# Designing a nanobody against a phage VRR-NUC protein

The target is a VRR-NUC domain-containing protein from an uncultured Caudovirales phage: MHQFIHVRVPVGKRLPMTVSEKIFQDQVIKVARMQQWLVFHASPSSPRPGVWRSDGNGFPDLVLVSTSVPSRGVIFCELKTAEGKLSAEQEKYARCLINAGIEYHLWRPRDLDAIAARLGRQAKIQ

The starting nanobody, numbered sequentially rather than by an antibody scheme: QVQLQESGGGLVQPGGSLRLSCAASGSTGIILVMGWYRQAPGKQRELVAAILIIGLTEYADSVKGRFTISRDNAKNTVYLQMNSLKPEDTAVYYCTAYVLATNTTYWGQGTQVTVSS

Modelled complex:
């Protein structure tokens, strides 16, 4: 299964990141680790009180690297809730990664089954 | 094509410290991830720590708070500062480098770390 950019126009959302987004991120991280992926999680930064901004100037939330199964390579992914929206900087990263032929996904909670299938060892058996 | 040279292993008492280093050489291009794995006798090789080129890190739970991974991108060198060492940390430690262009993880020969009274 493959998934490119899903962009939805959400209603404005207050910062910081919601509890449901945190739960989703933890689920994805757990699945990836169980399937022997290295997981690099970019941390949000808050440069001013009361204002949250994206870390890494739009850098994707996770970089997943399959060092135990190197034929699976690297996946960059952005994790959003159903209402979440890519920033302009996040879209720019996604386009650059996709144009470079690097696997990129925008994942939402509805994608959990597909995420498990993609990260599963059976998806890489060759 | 890519060679990894570990150093810094040795014998140390419980509670002591060691610092491992590993330099990558050859036709590396971008080394997206550098890291350390370890293997104790009779056990499977396990992740100790890994670090992405931009500085994000991942640690095994058993070493969090005691070990610190870092890298010098200009030198293609990764370090592992190991503090509060325990007998359970005794293993051969292997340096790794994931090279983006080849989609290949390269491994060092390993360096022995022994924590014993």
């Amino acid at each position: 299964m493959h998934q490119f950019i899903h962009v939805r126009v959400p209603v404005g959302k207050r910062l910081p990141m919601t509890v449901s987004e945190k739960i989703f991120q933890d689920q994805v991280i757990k699945v990836a680790r169980m399937q022997q992926w290295l997981v690099f999680h970019a941390s949000p930064s808050s440069p001013r009180p009361g204002v949250w901004r994206s870390d890494g100037n739009g850098f994707p939330d996770l970089v997943l690297v399959s060092t135990s199964v190197p034929s699976r390579g690297v996946i960059f992914c952005e994790l959003k809730t159903a209402e979440g929206k890519l920033s302009a900087e996040q879209e720019k990263y996604a386009r650059c990664l996709i144009n470079a032929g690097i696997e990129y996904h925008l994942w939402r909670p509805r994608d959990l089954d597909a995420i498990a299938a993609r990260l599963g060892r059976q998806a890489k058996i060759q | 094509q890519v060679q990894l040279q570990e150093s810094g292993g040795g014998l140390v008492q419980p509670g002591g410290s060691l610092r491992l280093s590993c330099a990558a050489s050859g036709s590396t291009g971008i080394i997206l991830v550098m890291g350390w794995y370890r293997q104790a006798p009779g056990k499977q090789r396990e992740l100790v720590a890994a670090i992405l080129i931009i500085g994000l890190t991942e640690y095994a739970d058993s070493v969090k708070g005691r070990f610190t991974i870092s890298r010098d991108n200009a030198k293609n060198t990764v370090y592992l500062q190991m503090n509060s060492l325990k007998p359970e940390d005794t293993a051969v430690y292997y340096c790794t480098a994931y090279v983006l262009a080849t989609n290949t993880t390269y491994w060092g020969q390993g360096t022995q770390v022994t924590v014993s009274s």

Every structure and every shift in binding described here is computed, and none has been measured.

## Lys33, Tyr54 and Val103

The first variant puts lysine in place of the nanobody's Val33, tyrosine in place of Ile54 and valine in place of Asn103. On the target, the original valine touches Phe40 and Val65, the isoleucine meets Phe59, and the asparagine hydrogen-bonds to Pro70's backbone.

The trio is expected to reduce affinity sharply, and no reliable complex emerges. Burying lysine's charge among hydrophobic residues is one plausible cause.

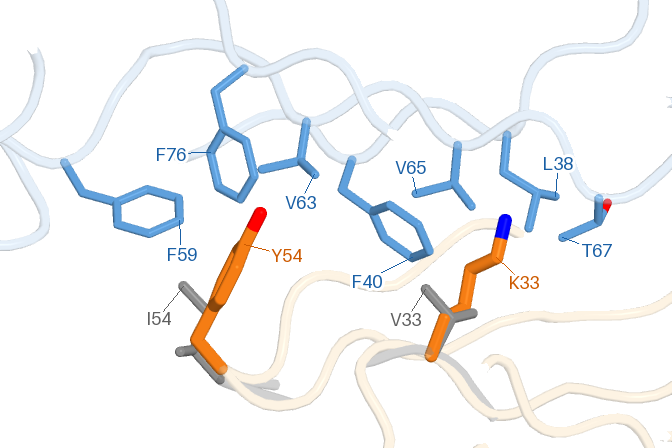
Tyr54 and Lys33 overlaid on the earlier pose near target Phe40, Phe59 and Val65, with old side chains gray, new ones orange and target residues blue. The close-ups each come from a single predicted structure, whose polar contacts are dashed; the text goes by what most predictions agree on, which may be fewer bonds.

## Ile32

Isoleucine goes in place of Leu32, a CDR1 residue resting on the target's Val74. This variant underperforms the starting design in silico, and its placement is uncertain. Both side chains are equally large, so branching next to the backbone may be the problem.

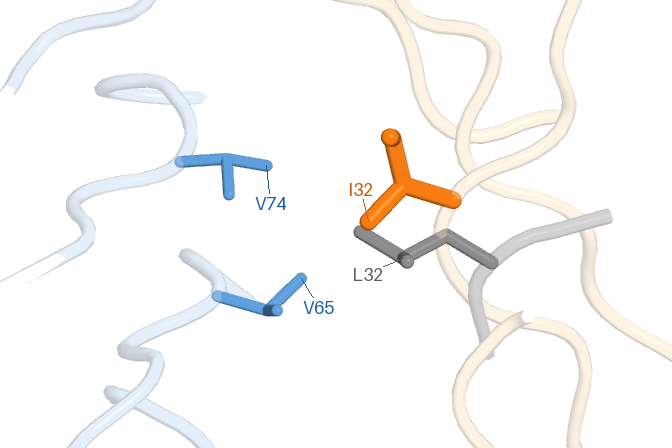
Isoleucine in place of Leu32, near target Val65 and Val74.

## Asp58 and Ser105

Aspartate comes in place of Glu58, which forms a salt bridge with target Arg33, and serine in place of Thr105, which grazes target Thr67. The pair is predicted to be beneficial, making this the incumbent, or best design so far.

Asp58 keeps the bridge, hydrogen-bonds to target Val39's backbone, and lies against Val39 and Phe40. Ser105 settles against target Thr67. The shorter acid may allow a closer fit, though neither change is tested alone.

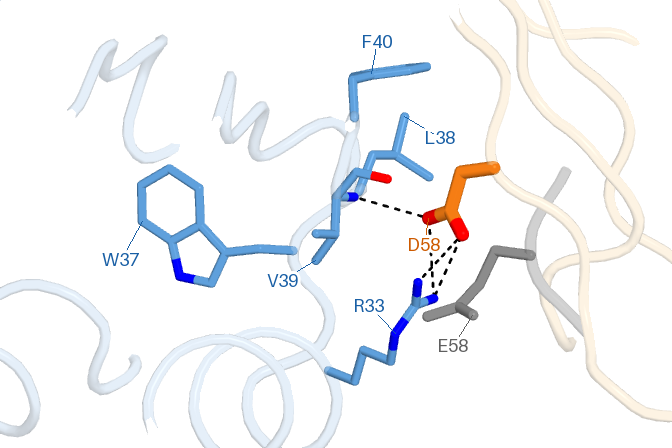
Aspartate in place of Glu58, near target Arg33, Val39 and Phe40.

## Phe32

Next is phenylalanine in place of Leu32, the neighbor of target Val74. The change is expected to enhance affinity and is carried forward.

The ring reaches target Val63, Val74 and Phe76, probably filling a hydrophobic patch that leucine only partly covers. Elsewhere, the nanobody's Leu100 meets target Val74, and its Asn103 hydrogen-bonds to target Ser71.

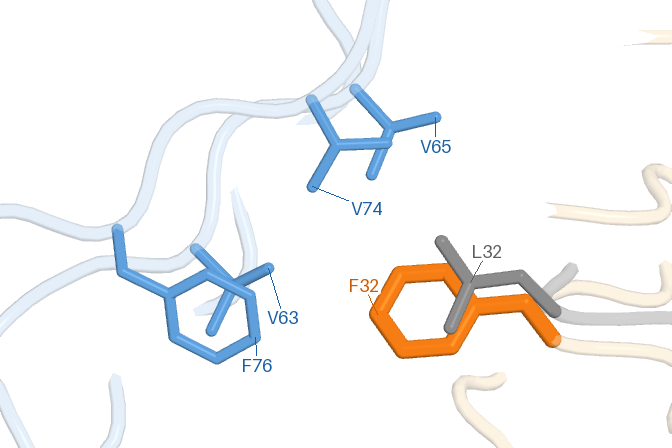
Phenylalanine in place of Leu32, near target Val63, Val74 and Phe76.

## Asn28, Ser29 and Arg103

This variant has asparagine in place of Thr28, serine in place of Gly29 and arginine in place of Asn103. Only Asn103 has a steady partner, target Ser71. The combination outperforms the incumbent in silico and replaces it.

Arg103 leans on target Ile125, while the nanobody's Tyr98 and Ser105 pick up target Pro70. Arginine's reach may help. Asn28 and Ser29 make no lasting contact, but could influence loop shape.

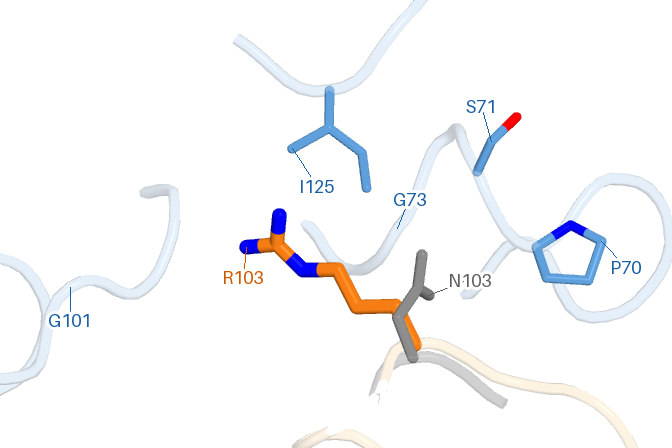
Arginine in place of Asn103, near target Pro70, Ser71 and Ile125.

## Lys103

Lysine goes in place of Arg103, which touches target Ile125. The swap is predicted to be neutral, so arginine stays. Lysine rests on target Gly73 instead, suggesting that either long, basic side chain serves and that the particular contact matters little.

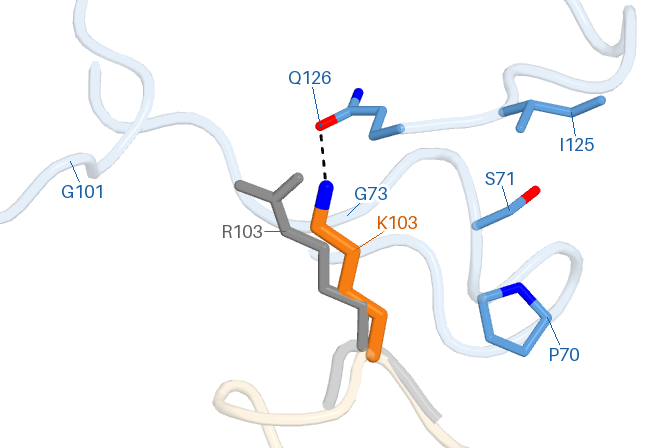
Lysine in place of Arg103, near target Gly73 and Ile125.

## Ile56 and Asp105

Here isoleucine stands in place of Leu56, which touches target Phe40 and Ala42, and aspartate in place of Ser105, which meets target Pro70 and hydrogen-bonds to Thr67's backbone.

The pair is predicted to be strongly deleterious, with no dependable binding mode. Altered branching might spoil the packing, or the new charge might be costly to shield from water.

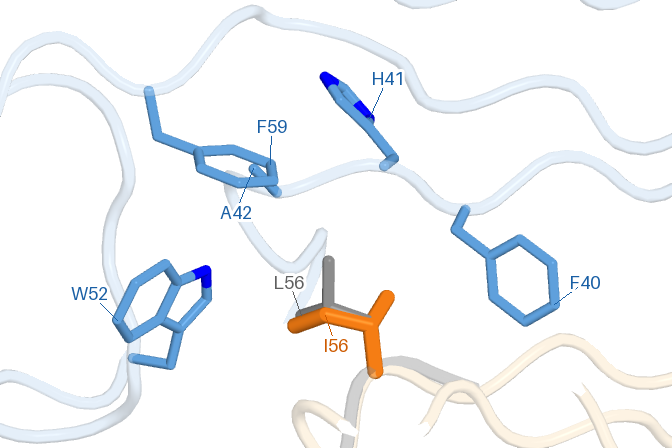
Ile56 overlaid on the earlier pose, near target Phe40 and Ala42.

## Tyr33 and Leu58

Tyrosine goes in place of Val33, which sits on target Phe40 and Val65, and leucine in place of Asp58, the partner of target Arg33. In silico, the variant underperforms by a wide margin and finds no convincing pose. Tyrosine may be too bulky, and leucine can form neither of aspartate's polar links.

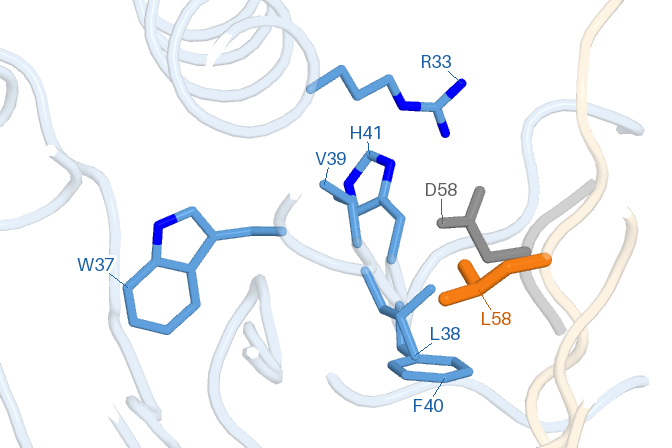
Leu58 overlaid on the earlier pose, near target Arg33, Val39 and Phe40.

## Tyr32, Val54 and Lys103

The changes are tyrosine in place of Phe32, valine in place of Ile54 and lysine in place of Arg103. On the target, the phenylalanine now covers Val63, Val65, Val74 and Phe76, the isoleucine touches Phe59, and the arginine meets Ile125.

Together they are expected to reduce affinity greatly, leaving the interface unresolved. Since lysine alone is computed to be neutral, suspicion falls on tyrosine's hydroxyl entering a nonpolar patch or on valine's shorter reach.

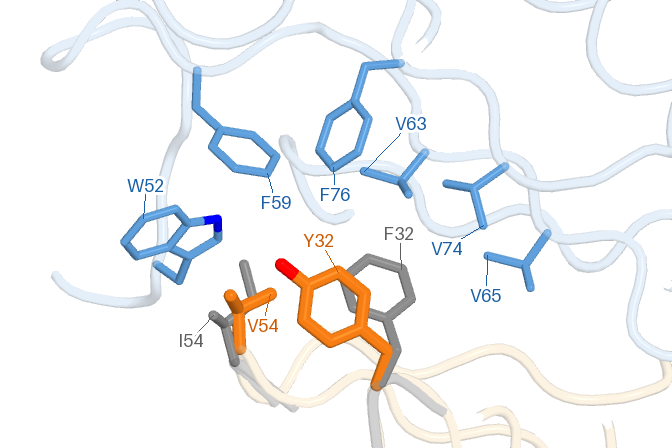
Tyr32 and Val54 overlaid on the earlier pose, near target Phe59, Val74 and Phe76.

## Ile50, Gly58 and Trp98

This variant carries isoleucine in place of Ala50, glycine in place of Asp58 and tryptophan in place of Tyr98. The alanine touches target Leu38 and Phe40, the aspartate pairs with target Arg33, and the tyrosine spans target Val65, Thr67, Pro70 and Val74.

The set is predicted to be highly deleterious, and no trustworthy complex results. Crowding by the larger side chains and loss of the salt bridge could both contribute.

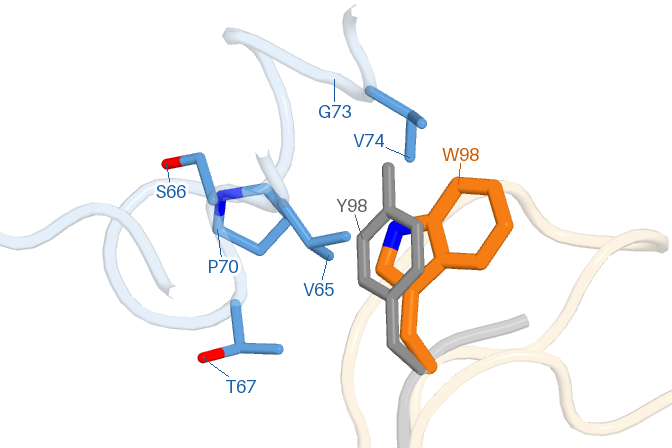
Trp98 overlaid on the earlier pose, near target Val65, Thr67, Pro70 and Val74.

## Tyr56 and Ala58

Tyrosine comes in place of Leu56, which lies on target Phe40 and Ala42, and alanine in place of Asp58, which holds target Arg33 and Val39. The variant underperforms in silico.

Tyr56 nevertheless touches target Phe40, His41, Ala42, Phe59 and Val63, and hydrogen-bonds to Pro60's backbone. The nanobody's Thr57 gains a backbone hydrogen bond with target His41, and its Asp61 pairs with target Arg33.

However, Ala58 retains only target Phe40, and the nanobody's Tyr37, Ala50 and Tyr98 lose their respective links to target Thr67, Leu38 and Pro70. The binder may have shifted, gaining locally at a cost elsewhere.

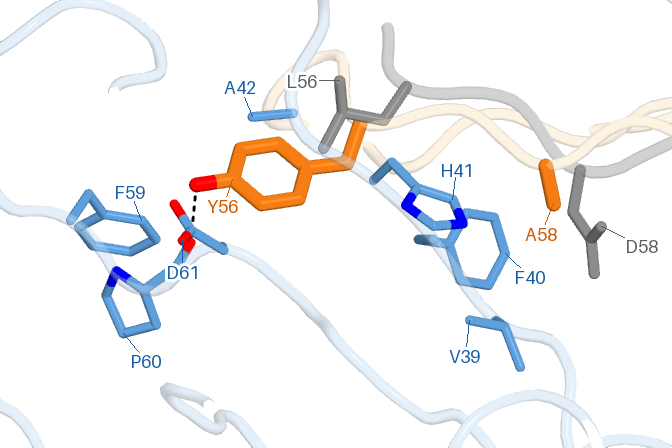
Tyrosine in place of Leu56 and alanine in place of Asp58, near target Phe40, His41 and Phe59.

## Ile33 and Gly58

Isoleucine goes in place of Val33, beside target Phe40 and Val65, and glycine in place of Asp58, opposite target Arg33. This is expected to reduce affinity severely, and the pose is uncertain. Glycine gives up all of aspartate's side-chain contacts and may loosen the backbone, while isoleucine might crowd a snug site.

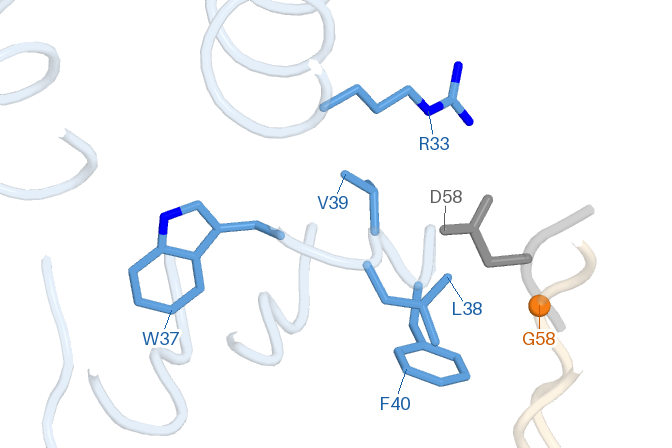
Glycine in place of Asp58, near target Arg33, Val39 and Phe40.

## Gln52

The sole change is glutamine in place of Leu52, which nestles against target Phe40 and Val63. It is predicted to be strongly deleterious, with no credible docking. A polar amide probably surrenders its hydrogen bonds to water without finding replacements on this greasy surface.

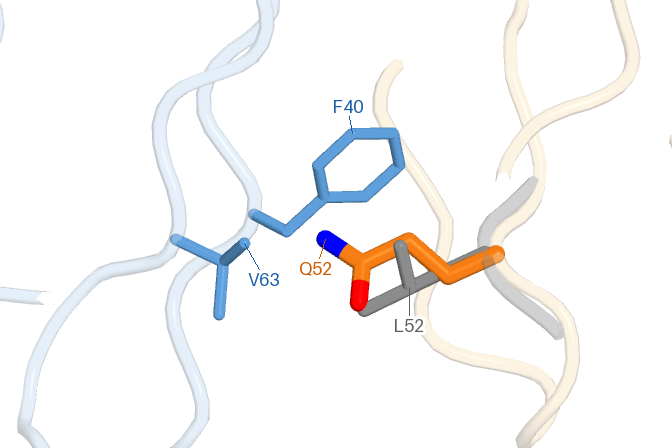
Gln52 overlaid on the earlier pose, near target Phe40 and Val63.

## Tyr32, Tyr56 and Trp103

Tyrosines go in place of Phe32 and Leu56, and tryptophan in place of Arg103. The originals touch, respectively, the target's patch around Val74, its Phe40 and Ala42, and its Ile125.

The variant underperforms heavily in silico and cannot be placed reliably. It shares Tyr32 with an earlier rejected variant, consistent with an unwelcome hydroxyl, though added bulk elsewhere could also matter.

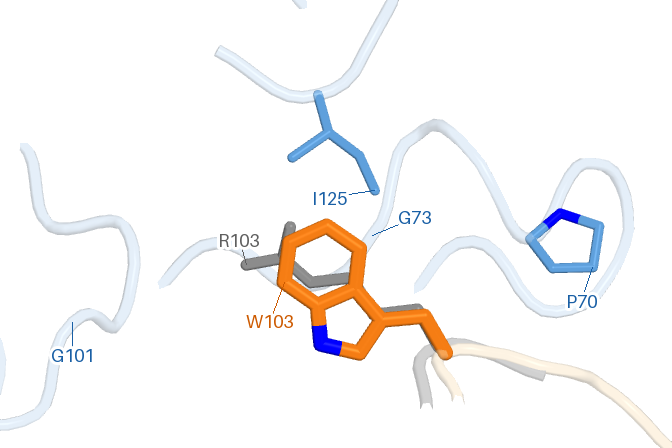
Trp103 overlaid on the earlier pose, near target Pro70, Gly73 and Ile125.

## Asn59 and Leu98

Asparagine comes in place of the nanobody's Tyr59, which has no steady target contact, and leucine in place of Tyr98, which covers target Val65, Thr67, Pro70 and Val74. The pair is expected to reduce affinity.

Leu98 reaches only target Val74, and Ser105 loses target Pro70. The broad ring seems useful, although an indirect effect of Asn59 remains possible.

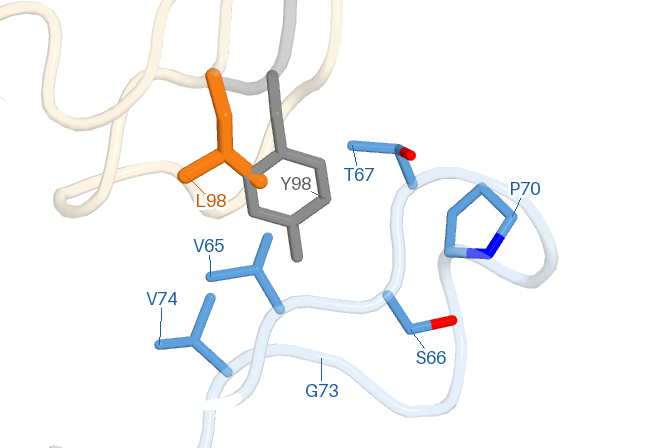
Leucine in place of Tyr98, near target Val65, Pro70 and Val74.

## Asn103 and Thr105

Two starting residues return: asparagine in place of Arg103, which touches target Ile125, and threonine in place of Ser105, which contacts target Thr67 and Pro70. The reversal is predicted to be deleterious.

Asn103 hydrogen-bonds to target Ser71, and Thr105 keeps the bond to target Thr67's backbone, but neither Thr105 nor Tyr98 rests on target Pro70. Looser CDR3 packing there may explain the result.

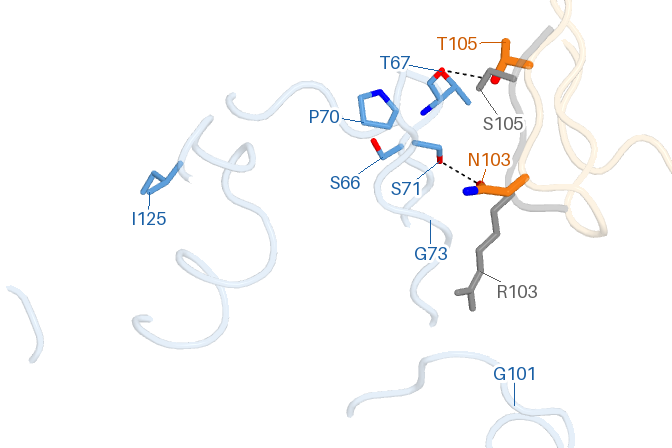
Asparagine in place of Arg103 and threonine in place of Ser105, near target Thr67, Pro70 and Ser71.

## Phe52 and Pro58

Phenylalanine goes in place of Leu52, which meets target Phe40 and Val63, and proline in place of Asp58, the partner of target Arg33. The variant greatly underperforms in silico, yielding no clear binding mode. The ring may not fit, while proline removes the charge and could distort the backbone.

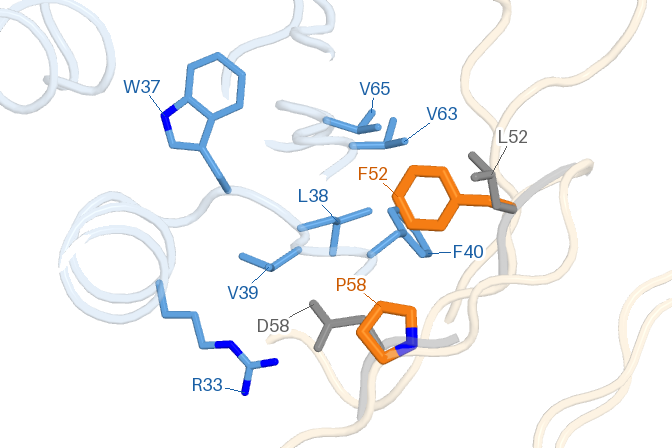
Phe52 and Pro58 overlaid on the earlier pose, near target Arg33, Phe40 and Val63.

## Asn28, Ser29, Phe32, Asp58, Arg103 and Ser105 together

The best design is the fifth variant, whose six accumulated changes are expected to enhance affinity greatly over the start. Its interface is modelled with confidence.

Its sequence: QVQLQESGGGLVQPGGSLRLSCAASGSNSIIFVMGWYRQAPGKQRELVAAILIIGLTDYADSVKGRFTISRDNAKNTVYLQMNSLKPEDTAVYYCTAYVLATRTSYWGQGTQVTVSS

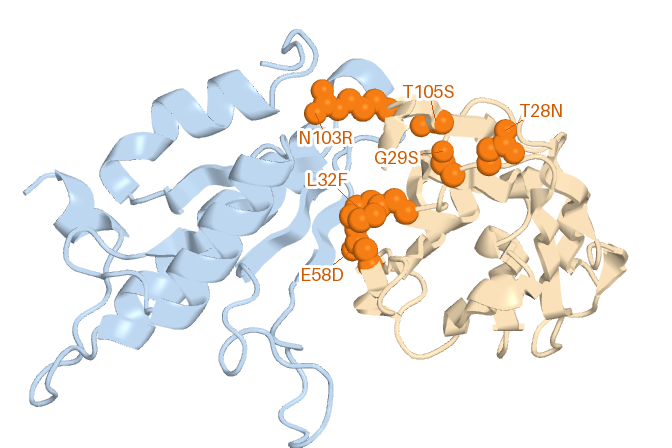
The final complex, with the target pale blue, the nanobody pale orange and side chains that differ from the start as orange spheres.

The predictions favor a closely fitted hydrophobic core. The nanobody's Phe32 supplies a nonpolar ring for target Val63, Val65, Val74 and Phe76. Its small or medium aliphatic residues Val33, Ala50, Leu52 and Leu56 surround target Phe40, flanked by Leu47 on target Leu38 and Ile54 on target Phe59.

Around that core, they favor a short acid at binder position 58 for target Arg33 and Val39's backbone. Tyr37, Tyr98 and the small, polar Ser105 hold the target loop bearing Thr67 and Pro70, and binder position 103 suits arginine or lysine.

The clearest things to avoid in the binder are a polar amide at 52 and isoleucine at 32, each tested alone. Less certainly, because they occur only in combinations, the predictions disfavor enlarging Val33, adding a hydroxyl to Phe32, replacing Leu56 or Tyr98, and removing the acid at 58.